Side-chain swaps in a minibinder against a LuxR family regulator

The site on this bacterial two-component transcriptional regulator of the LuxR family posed a mixed chemical problem: a binder had to cover a methionine-bearing helix while accommodating acidic side chains and polar backbone in the adjoining loops. All structures and binding effects described here were computed, and would need to be confirmed by experiment.

Target sequence: MSLDTRYPLNLPANAPPLRVLIVEDDPMMQLGLEQSLMAHPQLEIVGQAEDGYLGVQAALQLKPDLVVMDIGLPRLDGIAATQQIKAALPATHVVMLTSHQTETEIIAALSSGADAYCIKGASVERLLSAIAAAVDGAAYLDPQIARRVIDNLKPPAPTSNNANLSARELEVLKLMVDGLSNPEIAEKLYLSPNTIKTHVRGIMNKLAVDDRVQAAVVALRSGLV

Starting minibinder, 63 residues: DFNTFEVKGKKYNLNTVIKQLKGFDRDFAKIQFNVLKEALEEEYGKDSEIFKYRIKRLEEVFQ

Predicted complex (target, then binder):
């Protein structure tokens, strides 16, 4: 029997709730997301927006800790909105919601720079896991999205030995692809979270990527994992 | 025209909503159903025939 099925975020004791902005143009979906997240005491919904342009403006004004961003928005789509938010507000985390209906939409979403990617309509538990991973700096890809990355982005050719990843960096990269946060990787490898953070930075530099999800994509595409 | 309704200025088609809900995780679909039910009750009244028809149709998602 699970004694704690509500999923907690890894927040310090006494930390204020994470301030969440929801960007979604469908009013019923927006209300459903609000209801799902309001049940979680570590989250506070501080605003909502119905298109990508208004979403960017709201983020700049509110400076939320987290944005739940739908990909298919009018005026400015969620990919472009995410890119603008990440450029202007590096401390703000973004969880992208993508449709599970088209492979093209999912692949395009992976270019947004979001911290985590979740299928729109997935369970509340999965949305909360994506949020927790984004806050922890983990690369979260919903299992259906991860499957599409494997099926469509992995090249058949052998990887270049010129990636120059150390054995420890390769171990860390494998766990990143599995969706573990830096504290979780640290625990599994018996290292400090700060040491893992250093390894992750080194991995991203060596792979020439700017974010953790892109490191996972490159690793899968190149066969390193 | 029982299959078309409007909530917060957006028009919905009941058949499209049912199809969408069938594709959602079951627990999230229940949250969406409850949100829709409350919105439709507020807009059309829980005793109206149009409300009762729409709720009966939406409940088919969970059979």
């Amino acid at each position: 029997m699970s004694l704690d099925t509500r999923y907690p975020l890894n927040l310090p004791a006494n930390a204020p709730p994470l301030r969440v902005l929801i960007v979604e143009d469908d009013p019923m979906m927006q209300l459903g997301l609000e209801q799902s997240l309001m049940a979680h005491p570590q989250l506070e919904i501080v605003g909502q927006a119905e298109d990508g342009y208004l979403g960017v403006q709201a983020a700049l004004q509110l400076k939320p800790d987290l944005v739940v961003m739908d990909i298919g928005l009018p005026r400015l789509d969620g990919i472009a909105a995410t890119q603008q938010i990440k450029a202007a507000l590096p401390a703000t985390h973004v969880v992208m919601l993508t449709s599970h209906q088209t492979e093209t939409e999912i692949i395009a979403a992976l270019s947004s720079g979001a911290d985590a990617y979740c299928i729109k309509g997935a369970s509340v538990e999965r949305l909360l896991s994506a949020i927790a991973a984004a806050v922890d700096g983990a690369a979260y890809l919903d299992p259906q999205i991860a499957r599409r990355v494997i099926d469509n982005l992995k090249p058949p050719a052998p990887t270049s030995n010129n990636a120059n990843l150390s054995a420890r960096e390769l171990e860390v990269l494998k766990l990143m692809v599995d969706g573990l946060s830096n504290p979780e990787i640290a625990e599994k490898l018996y290292l400090s979270p700060n040491t893992i953070k250093t390894h992750v930075r080194g991995i991203m530099n060596k792979l020439a990527v700017d974010d953790r999800v892109q490191a996972a994509v490159v690793a899968l595409r190149s066969g390193l994992v | 025209d029982f299959n078309t309704f409007e909530v917060k200025g957006k028009k919905y088609n009941l058949n499209t909503v049912i199809k969408q809900l069938k594709g959602f995780d079951r627990d999230f679909a229940k949250i969406q159903f409850n949100v829709l039910k409350e919105a439709l009750e507020e807009e059309y009244g829980k005793d109206s025939e149009i409300f009762k028809y729409r709720i009966k149709r939406l409940e088919e998602v969970f059979q």

With Y12I and G23T, the binder was predicted to hold the target far less firmly than the starting design. Binder Tyr12, on the second strand, had hydrogen-bonded to target Asp26 and the Met28 backbone, whereas binder Gly23 only grazed target His100. The variant could not be placed reliably. Isoleucine cannot make those hydrogen bonds, a plausible cause, although the swaps were not separated.

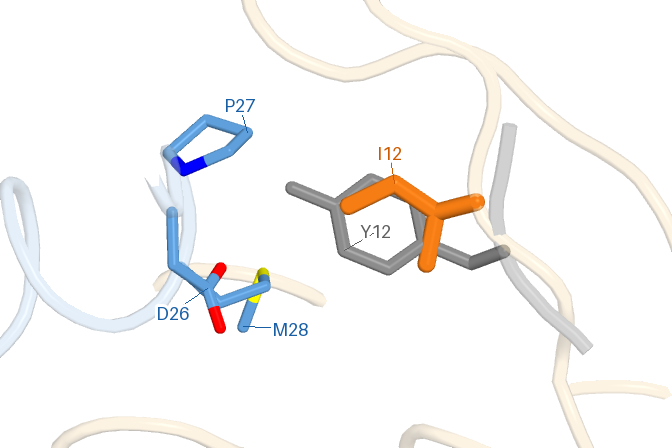
Y12I near target Asp26, Pro27 and Met28, with the old side chain gray, the new one orange and target residues blue. In every panel, a dashed line is a polar contact in that particular model; some don't hold up in repeat predictions, and the text doesn't count them.

The K10R and Y12R form gripped the target about as tightly as the start in the prediction, and was not kept. Binder Arg12 took over the salt bridge that Lys10 had made with target Asp26, while binder Arg10 paired with target Asp25. The added charge pairing may have offset the lost hydrogen bond to the target's Met28 backbone.

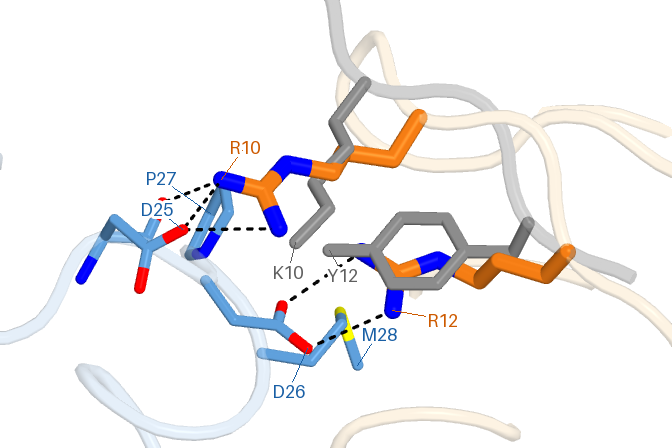
K10R and Y12R near target Asp25, Asp26, Pro27 and Met28.

Under D25S and Q32F, predicted binding was far worse, and no dependable arrangement emerged. Binder Asp25, in a loop, had shared a backbone hydrogen bond with target Gly121, and Gln32, on the binder's second helix, had bonded to the backbone of target Met28. Phenylalanine is bulkier and lacks glutamine's amide, but this variant alone could not assign blame.

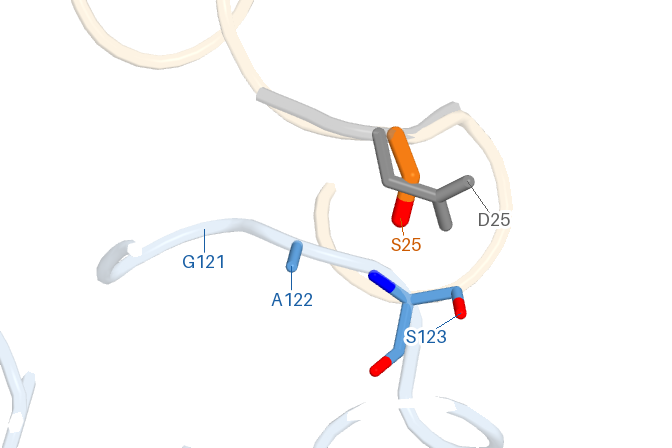
D25S beside target Gly121, Ala122 and Ser123.

With D25L in place, the binder was predicted to underperform the start by a wide margin, and its position became uncertain. Binder Asp25 had lain along target Gly121, Ala122 and Ser123, whose polar backbone probably suited a branched hydrocarbon poorly.

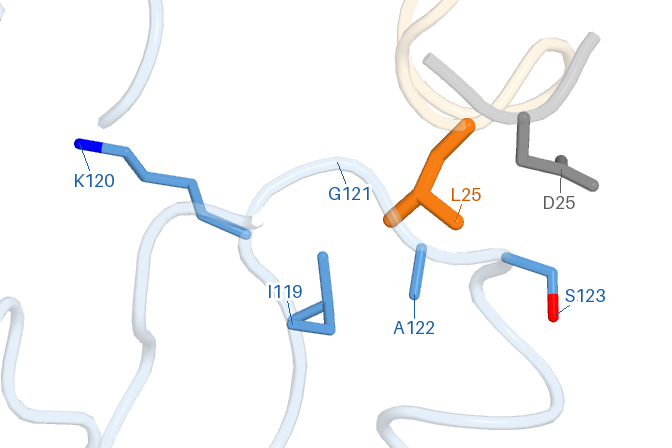
D25L, laid onto the earlier design's pose, with target Ile119 through Ser123.

With N13D and D25S, the modelled binder held the target more firmly and became the best design so far. Binder Ser25 kept the backbone bond to target Gly121 and added hydrogen bonds to the backbone of Gly121 and Ser123. Nearby, binder Asp27 gained a bond to the backbone of target Val124. Binder position 13 made no lasting contact before or after, so serine was the likelier contributor, though it was not isolated. This also cast suspicion on Q32F for the earlier loss.

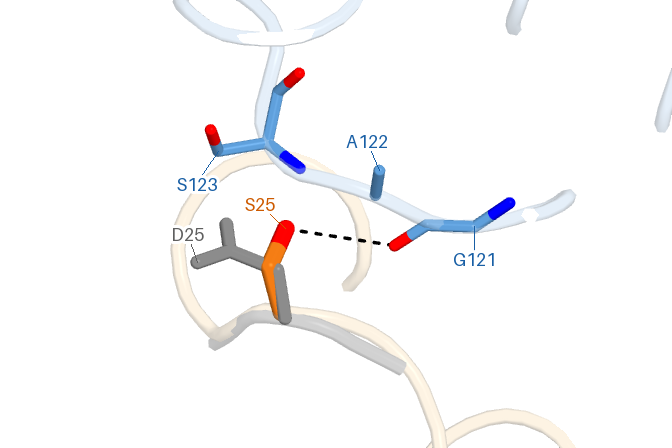
D25S with target Gly121, Ala122 and Ser123.

The I31K and I55L form was predicted to grip far less tightly than this new best, and had no well-defined placement. Binder Ile31 had rested against Gly32, Gln35 and Ser36 of the target helix, while binder Ile55 had no consistent contact. Putting a charge between the two helices was the more likely problem.

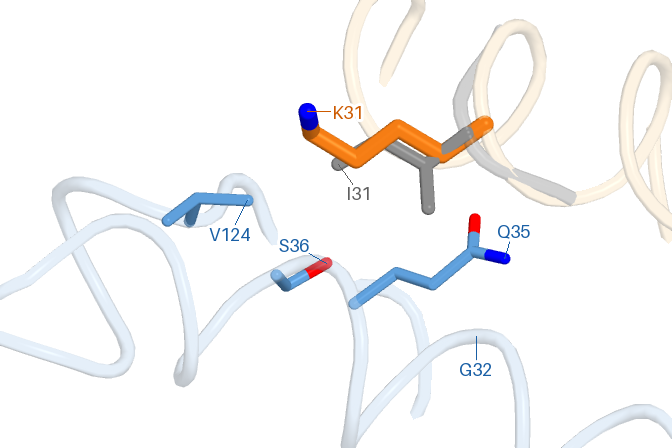
I31K near target Gly32, Gln35, Ser36 and Val124.

Under S25P, computed binding was far worse, with no trustworthy model of the complex. Proline has neither a hydroxyl nor a backbone NH, so it probably could not reproduce the bonds from binder Ser25 to target Gly121 and Ser123.

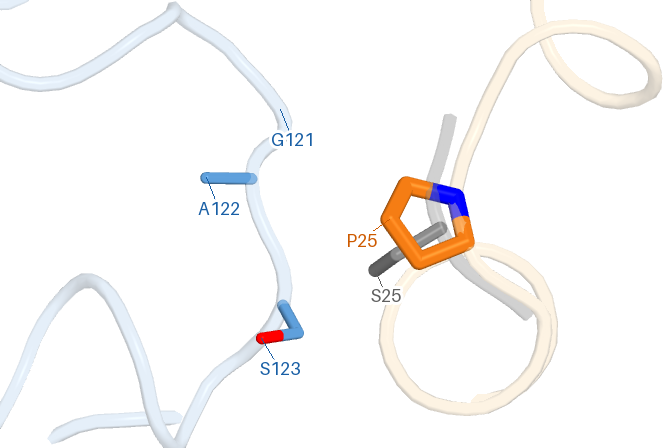
S25P beside target Gly121, Ala122 and Ser123.

With Q20R and F24Y in place, the binder was predicted to outbind the best design so far, and both swaps were carried forward. Gln20, on the binder's first helix, had made no stable contact, whereas Arg20 formed a salt bridge with target Asp26. Binder Tyr24 lay against target Met29 and Gly121, as phenylalanine had, and binder Val17 replaced Val7 against target Met28. The salt bridge offered the clearest explanation, but either swap could have contributed.

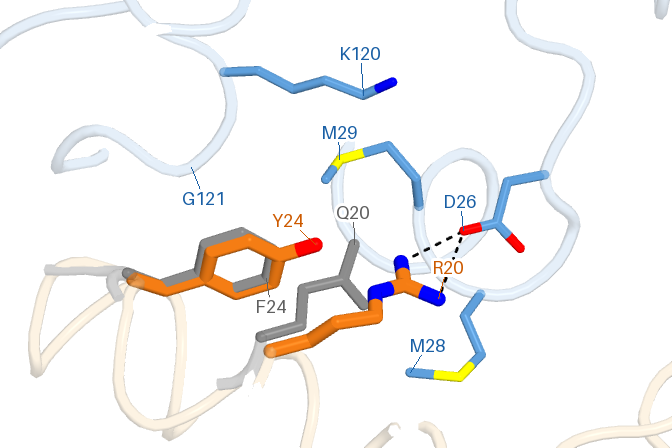
F24Y and Q20R with target Asp26, Met28, Met29, Lys120 and Gly121.

With S25P made in this updated design, the binder again held the target far less firmly in the prediction. Binder Pro25 still touched target Ala122 and Ser123, but the hydrogen bonds to Gly121 and Ser123 were gone. Although binder Arg20 gained contact with target Met28, binder Tyr24 and Phe28 lost target Met29 and Leu33, respectively, suggesting that the disturbance spread to neighboring residues.

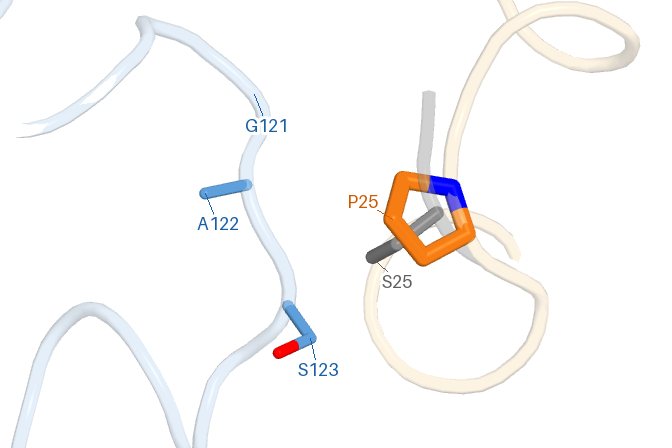
S25P with target Gly121, Ala122 and Ser123.

The Y24F and R54S form was expected to grip less tightly than the best design so far. Binder Phe24 met target Met29 and Gly121 just as tyrosine had, and binder position 54, on the third helix, had no persistent target contact in either form. The contacts did not explain the decline or show which swap caused it.

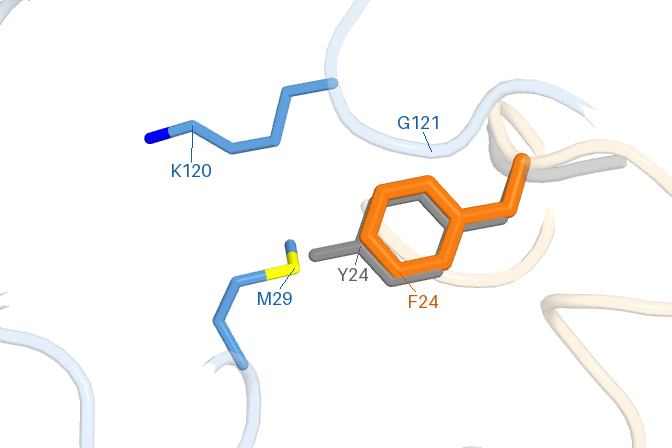
Y24F near target Met29, Lys120 and Gly121.

Under R54K, predicted binding was better, and this variant became the best design so far. Neither arginine nor lysine engaged the target steadily, so the gain belonged to this swap but had no explanation in the contacts.

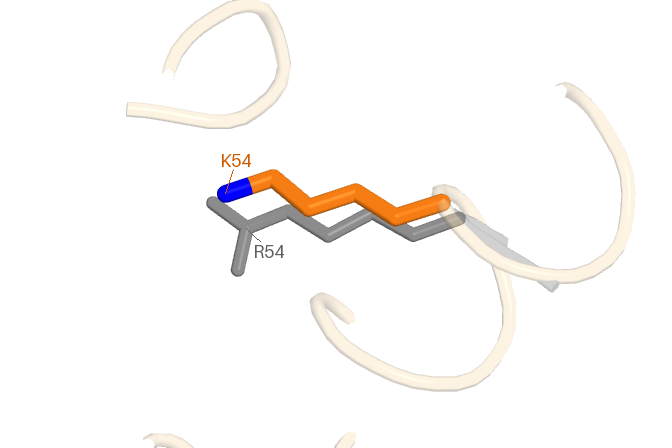
R54K, with no target residue close enough to be drawn.

With I31K alone in place, the binder was computed to fall far short of the best design so far. Binder Lys31 still met target Gln35 and Ser36 and reached Val124, but gave up Gly32, while binder Ser25 lost touch with target Ala122. Glycine leaves a shallow hollow on a helix, which isoleucine probably filled better than a flexible, charged chain.

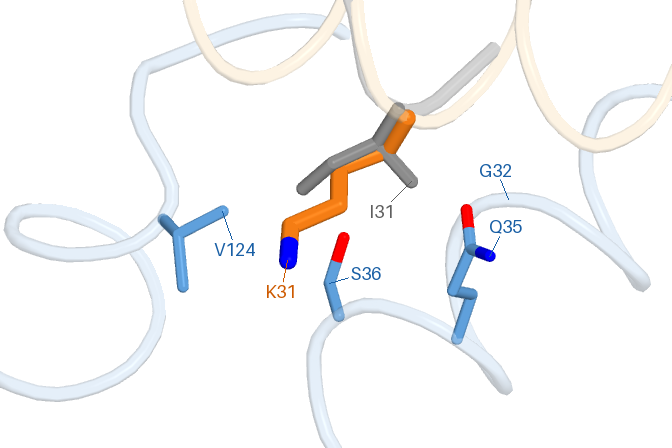
I31K with target Gly32, Gln35, Ser36 and Val124.

With Y12R, the binder was predicted to hold the target far less firmly, and could not be positioned with confidence. The swap removed a ring that lay against target Asp26 and Met28 and a hydroxyl able to bond with both. Arginine had been tolerated here alongside K10R in the starting design, so context evidently mattered. One possibility was that binder Lys10, Arg12 and Arg20 now crowded too much positive charge around target Asp26.

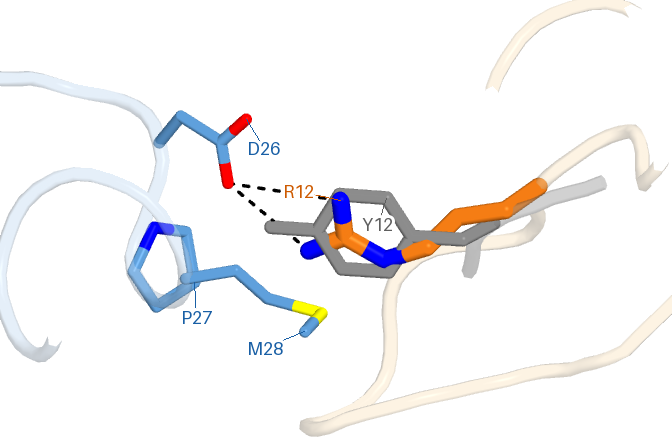
Y12R near target Asp26, Pro27 and Met28.

The Y24W and I31T form gripped far less tightly in the model. Binder Trp24 retained contact with target Met29 and Gly121, but binder Thr31 no longer reached target Ser36, and binder Phe28 lost target Gly32. The smaller, more polar threonine may have loosened the fit between the helices, or the larger tryptophan may have shifted it.

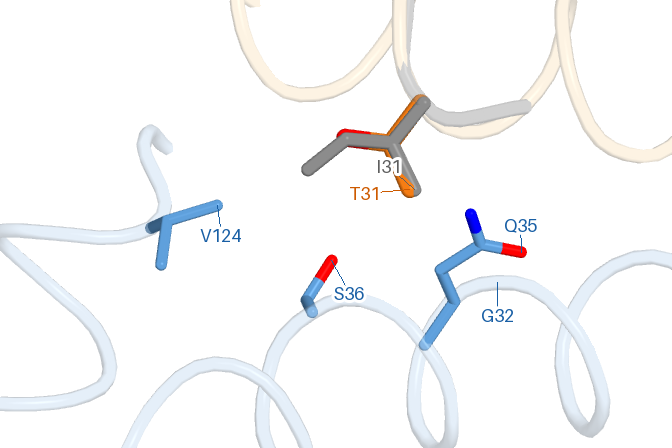
I31T near target Gly32, Gln35, Ser36 and Val124.

Under Y24S and I31L, predicted binding was far worse, and the complex had no reliable geometry. Serine removed the ring that had covered target Met29 and Gly121, while leucine changed the branching next to target Gly32, Gln35 and Ser36. Either could have spoiled the fit.

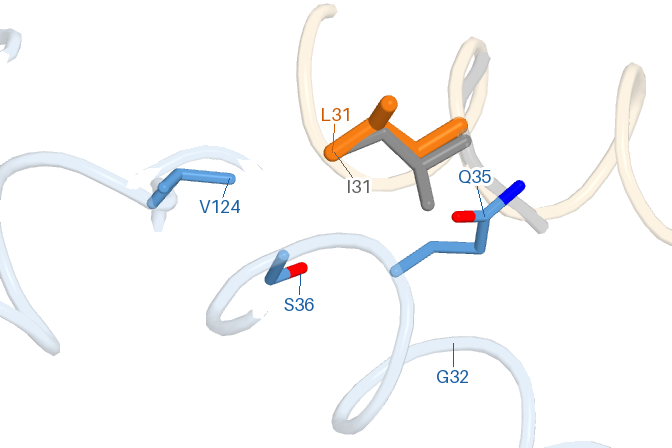
I31L near target Gly32, Gln35, Ser36 and Val124.

The best design overall carried N13D, Q20R, F24Y, D25S and R54K. It was predicted to bind far better than the start, with a confidently modelled interface.

Final sequence: DFNTFEVKGKKYDLNTVIKRLKGYSRDFAKIQFNVLKEALEEEYGKDSEIFKYKIKRLEEVFQ

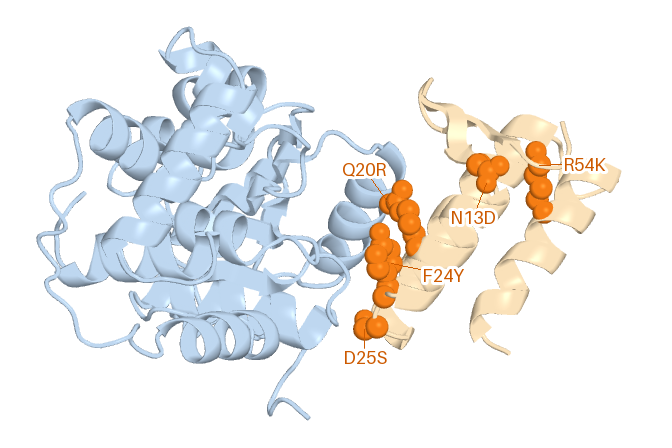
The final complex, with the target pale blue, the binder pale orange and side chains that differ from the start as orange spheres.

Taken together, the predictions favored a binder with a nonpolar center and polar anchors on either side. In the center, binder Phe28, Ile31 and Val35 covered the target helix, and binder Val17 and Leu36 met target Met28. Of these, only Ile31 was varied, and isoleucine remained the preferred choice. On one side, binder Lys10 and Arg20 supplied positive charge to target Asp26, while binder Tyr12 and Gln32 hydrogen-bonded to the target's Met28 backbone. On the other, the favored designs had an aromatic ring at binder position 24, tyrosine in the best, and a small hydrogen-bonding serine at 25 against the target loop from Gly121 to Ser123. Away from the interface, lysine was preferred to arginine at binder position 54 for unexplained reasons.

The predictions disfavored leucine or proline at binder position 25, lysine at 31, and arginine at 12 when Lys10 and Arg20 were present. Isoleucine at 12, serine or tryptophan at 24, threonine or leucine at 31 and phenylalanine at 32 also accompanied large predicted losses, but each came with a second swap, so the case against them was less certain.